The surface this binder covers belongs to a DUF296 domain-containing protein from Chloroflexota. It combines a greasy helical patch with an arginine close by, and strands and a loop that carry several acidic residues and one useful lysine. The binder is a nanobody, and both chains are numbered sequentially from their first residue.

Target sequence: MQTIHFKRGQSYLFRLPPGEDLVVGLYRVCREQNIACGAFQVHGAVRNATVGHLDQESGQVQRRVLDGEHDLVQCTGNVSSEGDSFSVHAYAVLSDREGRVTAGKLLEAEVFVAEVFCQELRGRVPVRTQDPETGLSLWPPA

Starting binder sequence: QVQLVESGGGLVQAGGSLRLSCAASGSISIINNLGWYRQAPGKQRELVAAILGDDIIYYADSVKGRFTLSRDNAKNTVYLQMNSLKPEDTAVYYCNVWGPKDYWGQGTQVTVSS

In silico complex, binder last:
């Protein structure tokens, strides 16, 4: 199965500009650098984030709005192909000024600080397709 | 090969509404990775709204609450509903597929008179 074996590509270390949406910024850099497959980590601080929680029974995403300033304690994810497009999936752990923690799929957040490490992977790029069991766009299982 | 066609632009008075459409040909769905951009004369093209995967929709602050993206999977078409239009929304509007290959439409003019 060649979709699970890769060589390392380029490594990237960069900061997203303040004011940009974090998810938009990740897509933009992947597009500009032609990163079709890779993994990334982000930390920093954001405002007005929205995270999603997957309802596994319905397949629908329940949204939670996190008003105001939050530390982006951890944000990890991957980029891969989906048809003729990139697919960027990011999950975040955020804390507020009282230290309360919320986590979920990152749907939006305004960047105050976002420091990104991205490792490109070179090889046969895995393609997400709709999985009949979950209804989600997924790679084939290993 | 993906080909994109915008439609729905026109002249409207401030406070009015328009609905733009972006339709794609080919076997590839655009409904999960499409951005709407606009470019006013003498200005750089700016992102106003985007569909980023299955469950993420982005709106720029200047249009949030006024513009709404929707999609029709059967027609492989993405719509941009523009309400409460302002003269500063005047621009050529373009749709763009976000991926390894950069597909753009030809653009549709939106003019909002005061």
């Amino acid at each position: 199965m060649q979709t699970i074996h890769f060589k390392r590509g380029q490594s990237y270390l960069f900061r997203l500009p303040p004011g940009e949406d974090l998810v938009v910024g990740l897509y933009r850099v992947c597009r500009e650098q032609n990163i079709a497959c890779g993994a990334f980590q982000v930390h920093g601080a954001v405002r007005n984030a929205t995270v999603g929680h997957l309802d596994q029974e319905s397949g629908q995403v329940q949204r939670r709005v996190l008003d105001g300033e939050h530390d982006l304690v951890q944000c990890t994810g991957n980029v891969s192909s989906e048809g003729d497009s990139f697919s960027v999936h990011a999950y975040a752990v955020l804390s507020d000024r009282e230290g309360r923690v919320t986590a979920g799929k990152l749907l939006e957040a305004e960047v105050f600080v976002a420091e990104v490490f991205c490792q490109e992977l070179r090889g046969r790029v895995p393609v997400r397709t709709q999985d009949p069991e979950t209804g989600l766009s997924l790679w084939p299982p290993a | 090969q993906v080909q994109l066609v915008e439609s729905g632009g026109g002249l409207v008075q401030a406070g009015g509404s328009l609905r733009l459409s972006c339709a794609a040909s080919g076997s590839i769905s655009i409904i999960n990775n499409l951005g709407w951009y606009r470019q006013a004369p003498g200005k750089q093209r700016e992102l106003v709204a985007a569909i980023l995967g299955d469950d993420i929709i982005y709106y720029a602050d200047s249009v949030k609450g006024r513009f709404t993206l929707s999609r029709d999977n059967a027609k492989n078409t993405v719509y941009l509903q523009m309400n409460s239009l302002k003269p500063e929304d005047t621009a050529v509007y373009y749709c763009n597929v976000w991926g390894p290959k950069d597909y753009w439409g030809q653009g549709t003019q939106v003019t909002v008179s005061s």

Every structure and every effect on binding described here is computed; none has been tested in the laboratory.

On the target, helix residues V23, V24 and Y27 form the greasy patch, with R31 nearby. Strand residues E82, S85 and F86 and loop residue D84 form a more polar area, and K105, L107 and E108 line another strand region. In the starting binder, L52 in CDR2 covers V23, V24 and Y27, while I56 rests on L107 and Y58 on D21 and V24. D55 pairs with K105 through opposite charges, and framework K64 does the same with E108. R31 is held by a salt bridge from D102 in CDR3 and by H-bonds from N96 and framework Y37. In CDR1, N33 touches S85 and its side chain H-bonds to the backbone of F86. W98 in CDR3 lies against Y27. One awkward spot is D54 in CDR2, which sits near E82, an acid beside an acid.

### Positions 33 and 99

The first candidate combines N to Y at position 33, in CDR1, with G to D at position 99, in CDR3. What happens to binding with this pair is that it is predicted to go down, by a large margin, so the starting design remains the running best. N33 had been touching S85 and H-bonding to the F86 backbone, while G99 only skimmed R31, D84, S85 and F86. The model finds no dependable placement for either new side chain. A possible reason is that D99 brings a negative charge close to the target's D84, though R31 is also near, and the pair leaves the two changes unseparated.

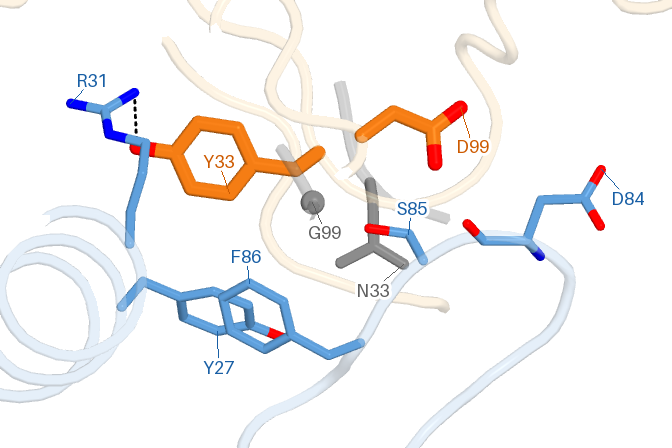
N33 (gray) and its replacement Y33 (orange) from the candidate that also carries G99D, with target residues Y27, R31, D84, S85 and F86 in blue. Throughout, dashed lines are the polar contacts of just the one model drawn; the text goes by what most predictions agree on, which may be fewer bonds.

### Positions 33 and 102

This candidate makes N to T at position 33 and D to Y at position 102, in CDR3. The double change is predicted to hurt binding badly, and the running best stands. D102 had formed a salt bridge with the target's R31, and N33 had its H-bond to the F86 backbone. Neither T33 nor Y102 settles into a trustworthy position in the model. Tyrosine has no negative charge to offer R31, which probably contributes, but the share owed to T33 is unknown.

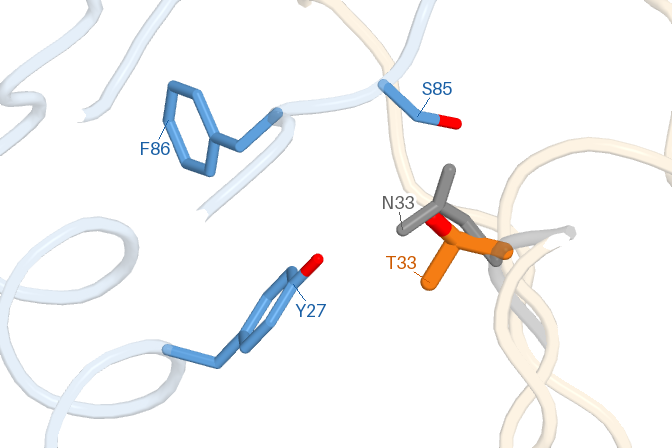
T33 laid onto the earlier design's pose in place of N33, with target residues Y27, S85 and F86.

### Positions 33 and 58

Here N to Y at position 33 is joined by Y to K at position 58, in CDR2. The binder's grip on the target is thereby loosened, according to the prediction, and the candidate is set aside. The contacts alone would suggest otherwise. Y33 reaches Y27, E82, S85 and S87 and H-bonds to E82 and S87, while K58 keeps touching D21 and V24 and adds salt bridges to D21 and E108. What disappears is N33's H-bond to the F86 backbone. That loss may matter, but the listed contacts do not really explain the result, and the pair cannot be split.

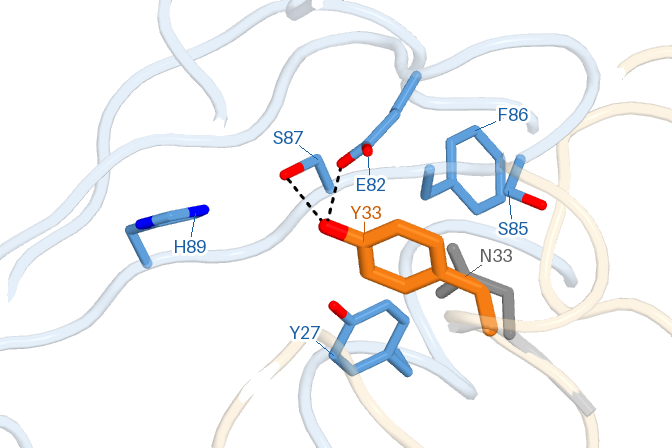
N33 and its replacement Y33, from the candidate that also carries Y58K, beside target residues Y27, E82, S85, F86, S87 and H89.

### Position 52

The single change is L to I at position 52, in the middle of CDR2. What happens to binding is that it goes down in the prediction, clearly but not drastically, and L52 stays. Leucine had covered V23, V24 and Y27; isoleucine keeps V24 and Y27 but gives up V23, which I56 now touches instead. Other binder residues shift too: N33 loses its H-bond to the F86 backbone, L47 leaves V24 and P100 leaves S85, while W98 gains C30 and R31. The two side chains are equally greasy, so the likelier issue is the shape of the branch.

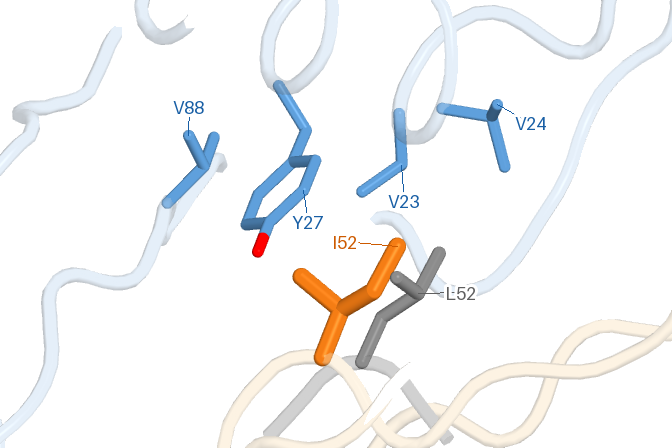
L52 and its replacement I52, with target residues V23, V24, Y27 and V88.

### Position 98

W to F at position 98 alters the CDR3 aromatic that lies against the target's Y27. The change is predicted to help binding, by a plain margin, and this candidate becomes the running best. F98 still rests on Y27, and its backbone now H-bonds with the backbone of F86. Around it, V2 and I30 reach D84 and V97 reaches S85, while I28 lets go of D84. Phenylalanine is smaller yet still aromatic, so it may keep the useful face against Y27 while letting the loop sit closer.

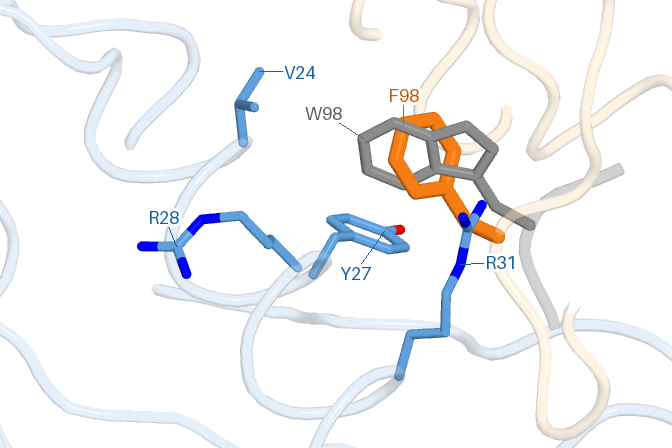
W98 and its replacement F98, with target residues V24, Y27, R28 and R31.

### Position 52 again

With F98 in place, this candidate makes L to A at position 52. The binder's hold on the target is loosened severely by this change, the model predicts, and the running best is unchanged. L52 had been resting on V23 and Y27; A52 has no reliable placement at all. Alanine retains very little of leucine's greasy side chain, so the probable cause is lost cover over the helical patch.

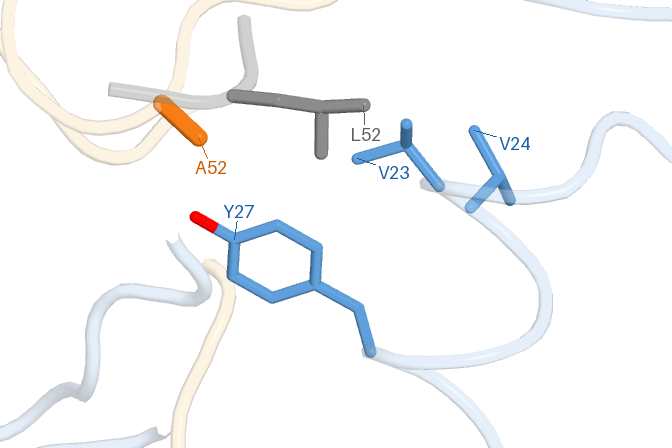
L52 and its replacement A52, with target residues V23, V24 and Y27.

### Positions 34 and 56

Two binder residues change together: L to A at position 34, in CDR1, and I to V at position 56, in CDR2. What happens to binding with the pair is that it is expected to go down, and the running best holds. Neither form of residue 34 has a steady contact with the target, and V56 touches L107 just as I56 did. The differences lie elsewhere: V2 and I30 lose D84 and V97 loses S85, while F98 gains R31. Those losses fit the result, but nothing shows which change causes them.

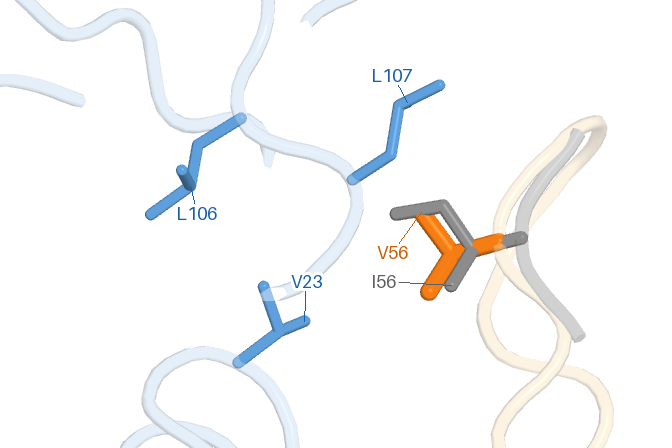
I56 and its replacement V56, from the candidate that also carries L34A, with target residues V23, L106 and L107.

### Positions 32 and 54

This candidate pairs N to I at position 32, in CDR1, with D to S at position 54, in CDR2. Together the changes are predicted to help binding plainly, and both are carried forward in a new running best. N32 had no steady contact, whereas I32 rests on E82 and S85. S54 only skims E82 and S137, but it removes the negative charge that sat near E82 in the starting design. S29 also gains an H-bond to D84, and F98 reaches R31. V2 and I30 drop D84, and N33 trades an H-bond to Y27 for packing against it. The new contact and the relieved charge are both plausible contributors; the pair does not say which counts more.

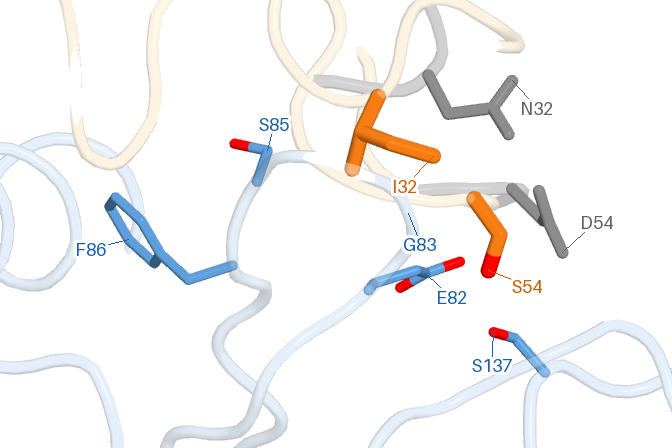
N32 and D54 with their replacements I32 and S54, beside target residues E82, G83, S85, F86 and S137.

### Position 54

Starting from the new running best, S to E at position 54 puts an acid back in CDR2. The binder's grip is loosened by it, in the model's estimate, and S54 is kept. S54 had made slight contact with E82 and S137; E54 has no steady contact. S29 loses its H-bond to D84 and L47 its contact with V24. This change stands alone, and the simplest inference is that a negative side chain is a poor neighbor for the target's E82.

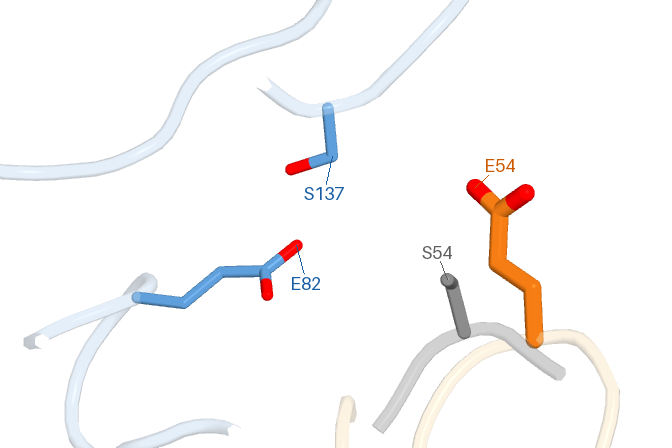
S54 and its replacement E54, with target residues E82 and S137.

### Positions 30 and 56

The changes are I to K at position 30, in CDR1, and I to V at position 56. What happens to binding with this pair is that it stays about where it was, as predicted, and the running best is retained. I30 had no steady contact, and K30 only skims D84 despite the opposite charges. V56 keeps both of I56's contacts, V23 and L107. With so little altered at the interface, a flat result is unsurprising.

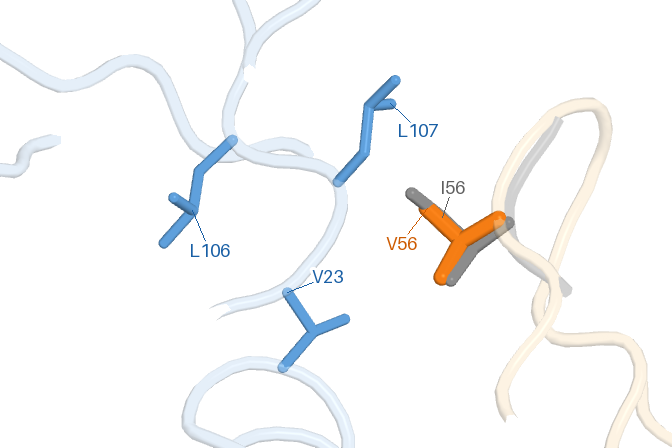
I56 and its replacement V56, from the candidate that also carries I30K, with target residues V23, L106 and L107.

### Positions 34 and 100

Here L to A at position 34 comes with P to H at position 100, in CDR3. The pair is predicted to be neutral for binding, so nothing is carried forward. Residue 34 lacks a steady target contact in either form. P100 skims N34, D84 and S85 on the target; H100 brushes those and also A36 and S81, all lightly. More neighbors at the edge do not amount to a firmer hold here.

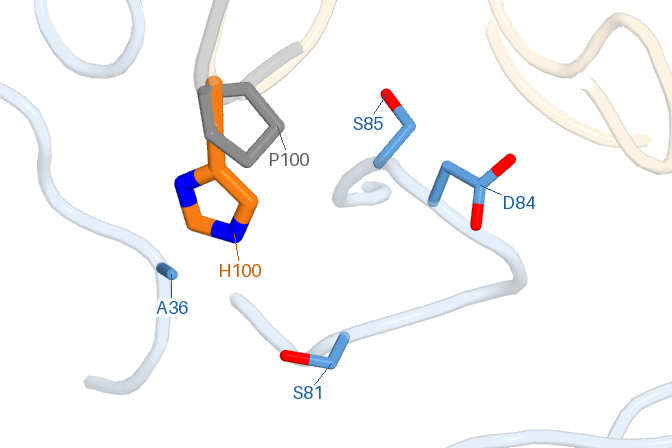
P100 and its replacement H100, from the candidate that also carries L34A, with target residues A36, S81, D84 and S85.

### Positions 56 and 100

This candidate joins I to V at position 56 with P to H at position 100. The binder's hold on the target is kept much as it was, by prediction, and the running best remains. V56 again covers V23 and L107. H100 now rests more firmly on D84 and S85, where P100 had only skimmed them, yet no clear gain follows.

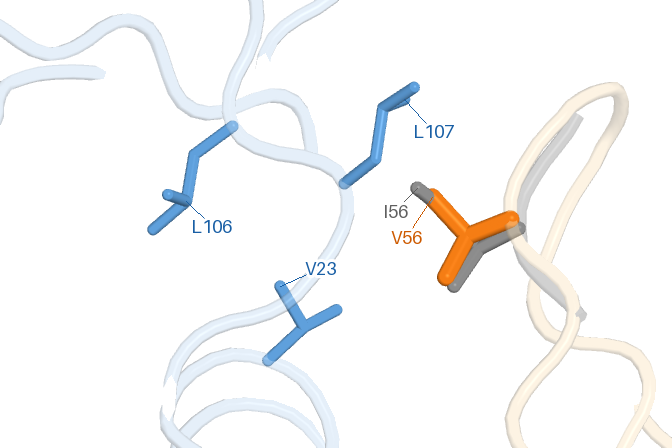
I56 and its replacement V56, from the candidate that also carries P100H, with target residues V23, L106 and L107.

### Positions 32 and 100

I to R at position 32 is combined with P to L at position 100. What happens to binding is that it holds level in the prediction, and I32 and P100 stay. R32 still touches E82 and S85 and adds a salt bridge to E82. L100 rests on D84 and S85, with a backbone-to-backbone H-bond to D84. Against these gains, S29 loses its H-bond to D84, which may offset part of them.

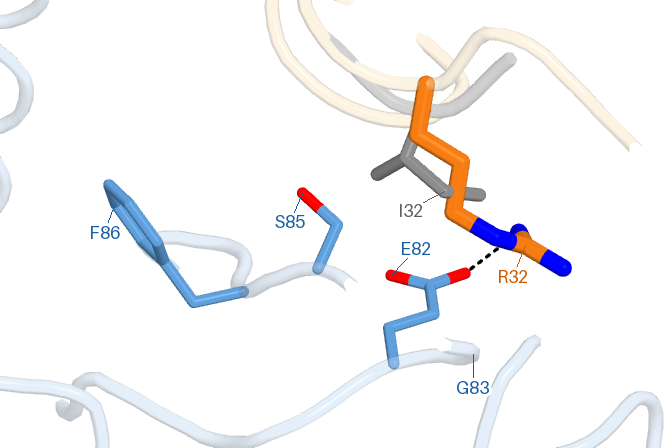
I32 and its replacement R32, from the candidate that also carries P100L, with target residues E82, G83, S85 and F86.

### Positions 52 and 58

Two CDR2 residues change: L to F at position 52 and Y to L at position 58. The pair is predicted to hurt binding severely, and the running best stands. F52 touches V23, V24 and Y27, one more than L52 did in the running best. L58 abandons D21 and V24 for V23 and E108. Losing tyrosine's polar, aromatic side chain may be part of the cost, but the contacts do not account for so large a drop.

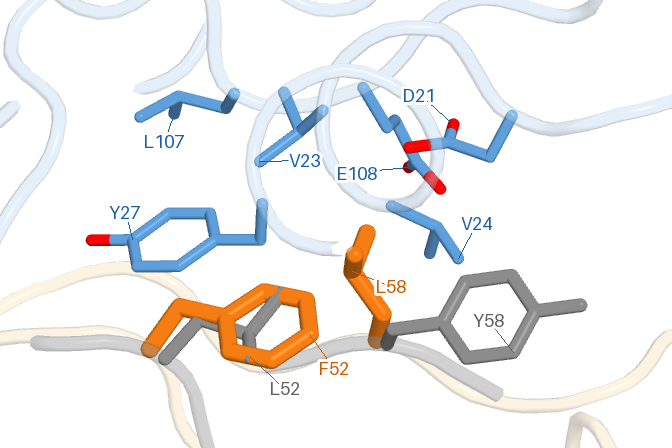
L52 and Y58 with their replacements F52 and L58, beside target residues D21, V23, V24, Y27, L107 and E108.

### Position 100

P to H at position 100 is now made alone. The binder's grip is predicted to be kept about as it was, and P100 stays. H100 rests on D84 and S85, and its side chain H-bonds to the backbone of S85. Even with that added bond, the estimate does not move clearly, which suggests that this edge of the interface carries little weight.

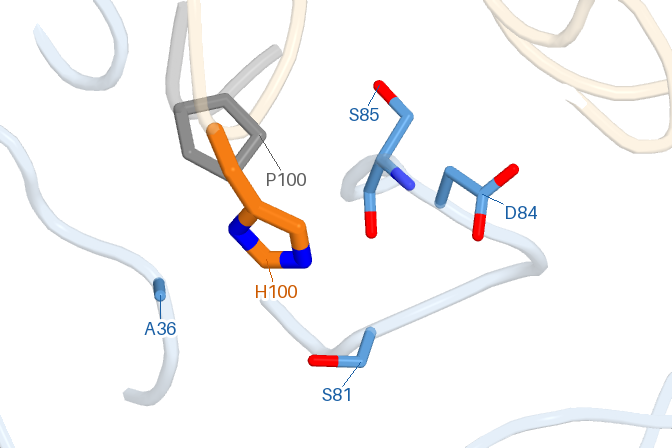
P100 and its replacement H100, with target residues A36, S81, D84 and S85.

### Positions 28 and 58

The changes are I to R at position 28, in CDR1, and Y to S at position 58. What happens to binding with them is that it goes down, the model predicts, and the running best is kept. I28 had skimmed D84; R28 has no steady contact. Y58 had rested on D21 and V24, and S58 now merely grazes them. L47 also loses V24 and F98 loses Y27, while S29 gains contact with D84. Serine's smaller side chain probably covers the helix less well, though R28 may contribute.

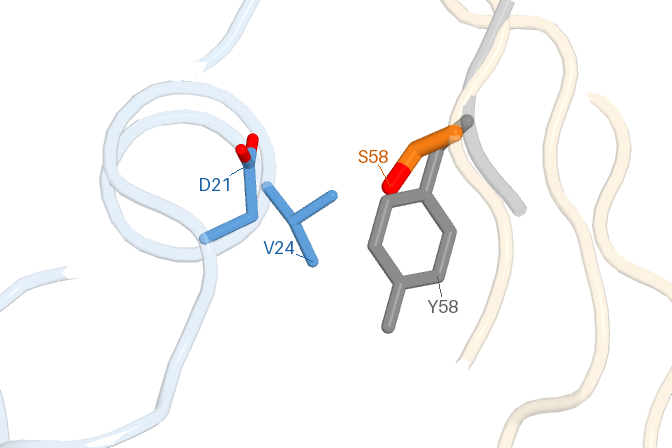
Y58 and its replacement S58, from the candidate that also carries I28R, with target residues D21 and V24.

### Position 56

The last candidate makes I to V at position 56 by itself. The change is predicted to be neutral for binding, and I56 is retained. Valine touches V23 and L107 exactly as isoleucine does. One fewer carbon on a still greasy side chain appears to make no clear difference at this spot.

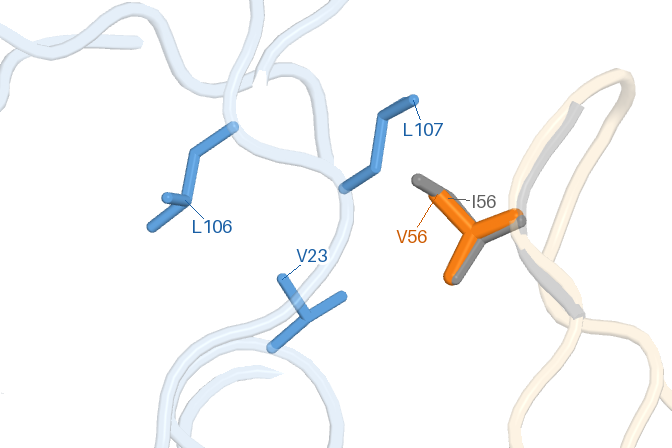
I56 and its replacement V56, with target residues V23, L106 and L107.

### The best design

The overall best is the candidate carrying I32, S54 and F98. It is predicted to bind far better than the starting design, and its modeled interface is confident.

Final binder sequence: QVQLVESGGGLVQAGGSLRLSCAASGSISIIINLGWYRQAPGKQRELVAAILGSDIIYYADSVKGRFTLSRDNAKNTVYLQMNSLKPEDTAVYYCNVFGPKDYWGQGTQVTVSS

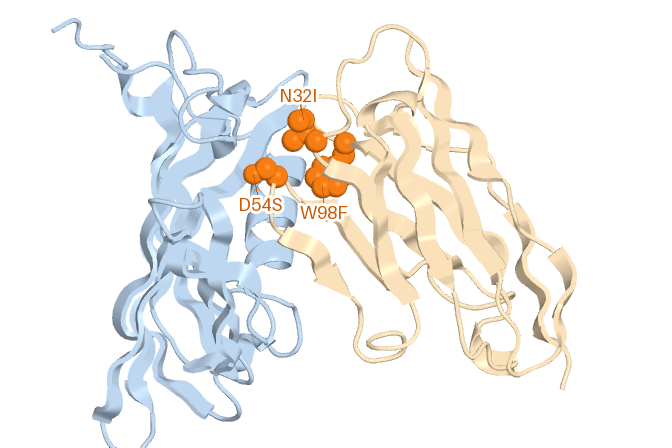
The whole final complex, with the target in pale blue, the binder in pale orange, and the side chains that differ from the start as orange spheres.

### What this target wants from a binder

The predictions favor a greasy CDR2 centered on leucine at position 52, set against V23, V24 and Y27. Isoleucine and alanine each lose ground alone, and phenylalanine does so alongside a change at 58. Position 56 needs only a medium greasy side chain, since valine matches isoleucine when tested alone. Tyrosine at 58 looks worth keeping over D21 and V24: lysine, leucine and serine all appear in weaker candidates, though always with a second change.

Near E82, avoid acids at position 54; serine is preferred over glutamate there. At 32, isoleucine arrives in an improved pair, and arginine, which can pair with E82, holds level in another.

At 98, phenylalanine is favored over tryptophan against Y27. Keep asparagine at 33, with its H-bond to the F86 backbone, because every candidate replacing it falls, again always in company. D102 suits R31, and its one replacement, also paired, fares badly. Y37 and N96 support the same arginine, while D55 and K64 pair with K105 and E108; these four are untested but make sensible contacts to preserve.

Position 100 tolerates change without clear reward. The broader caution is that extra contacts, even salt bridges, do not reliably bring a better prediction on this surface.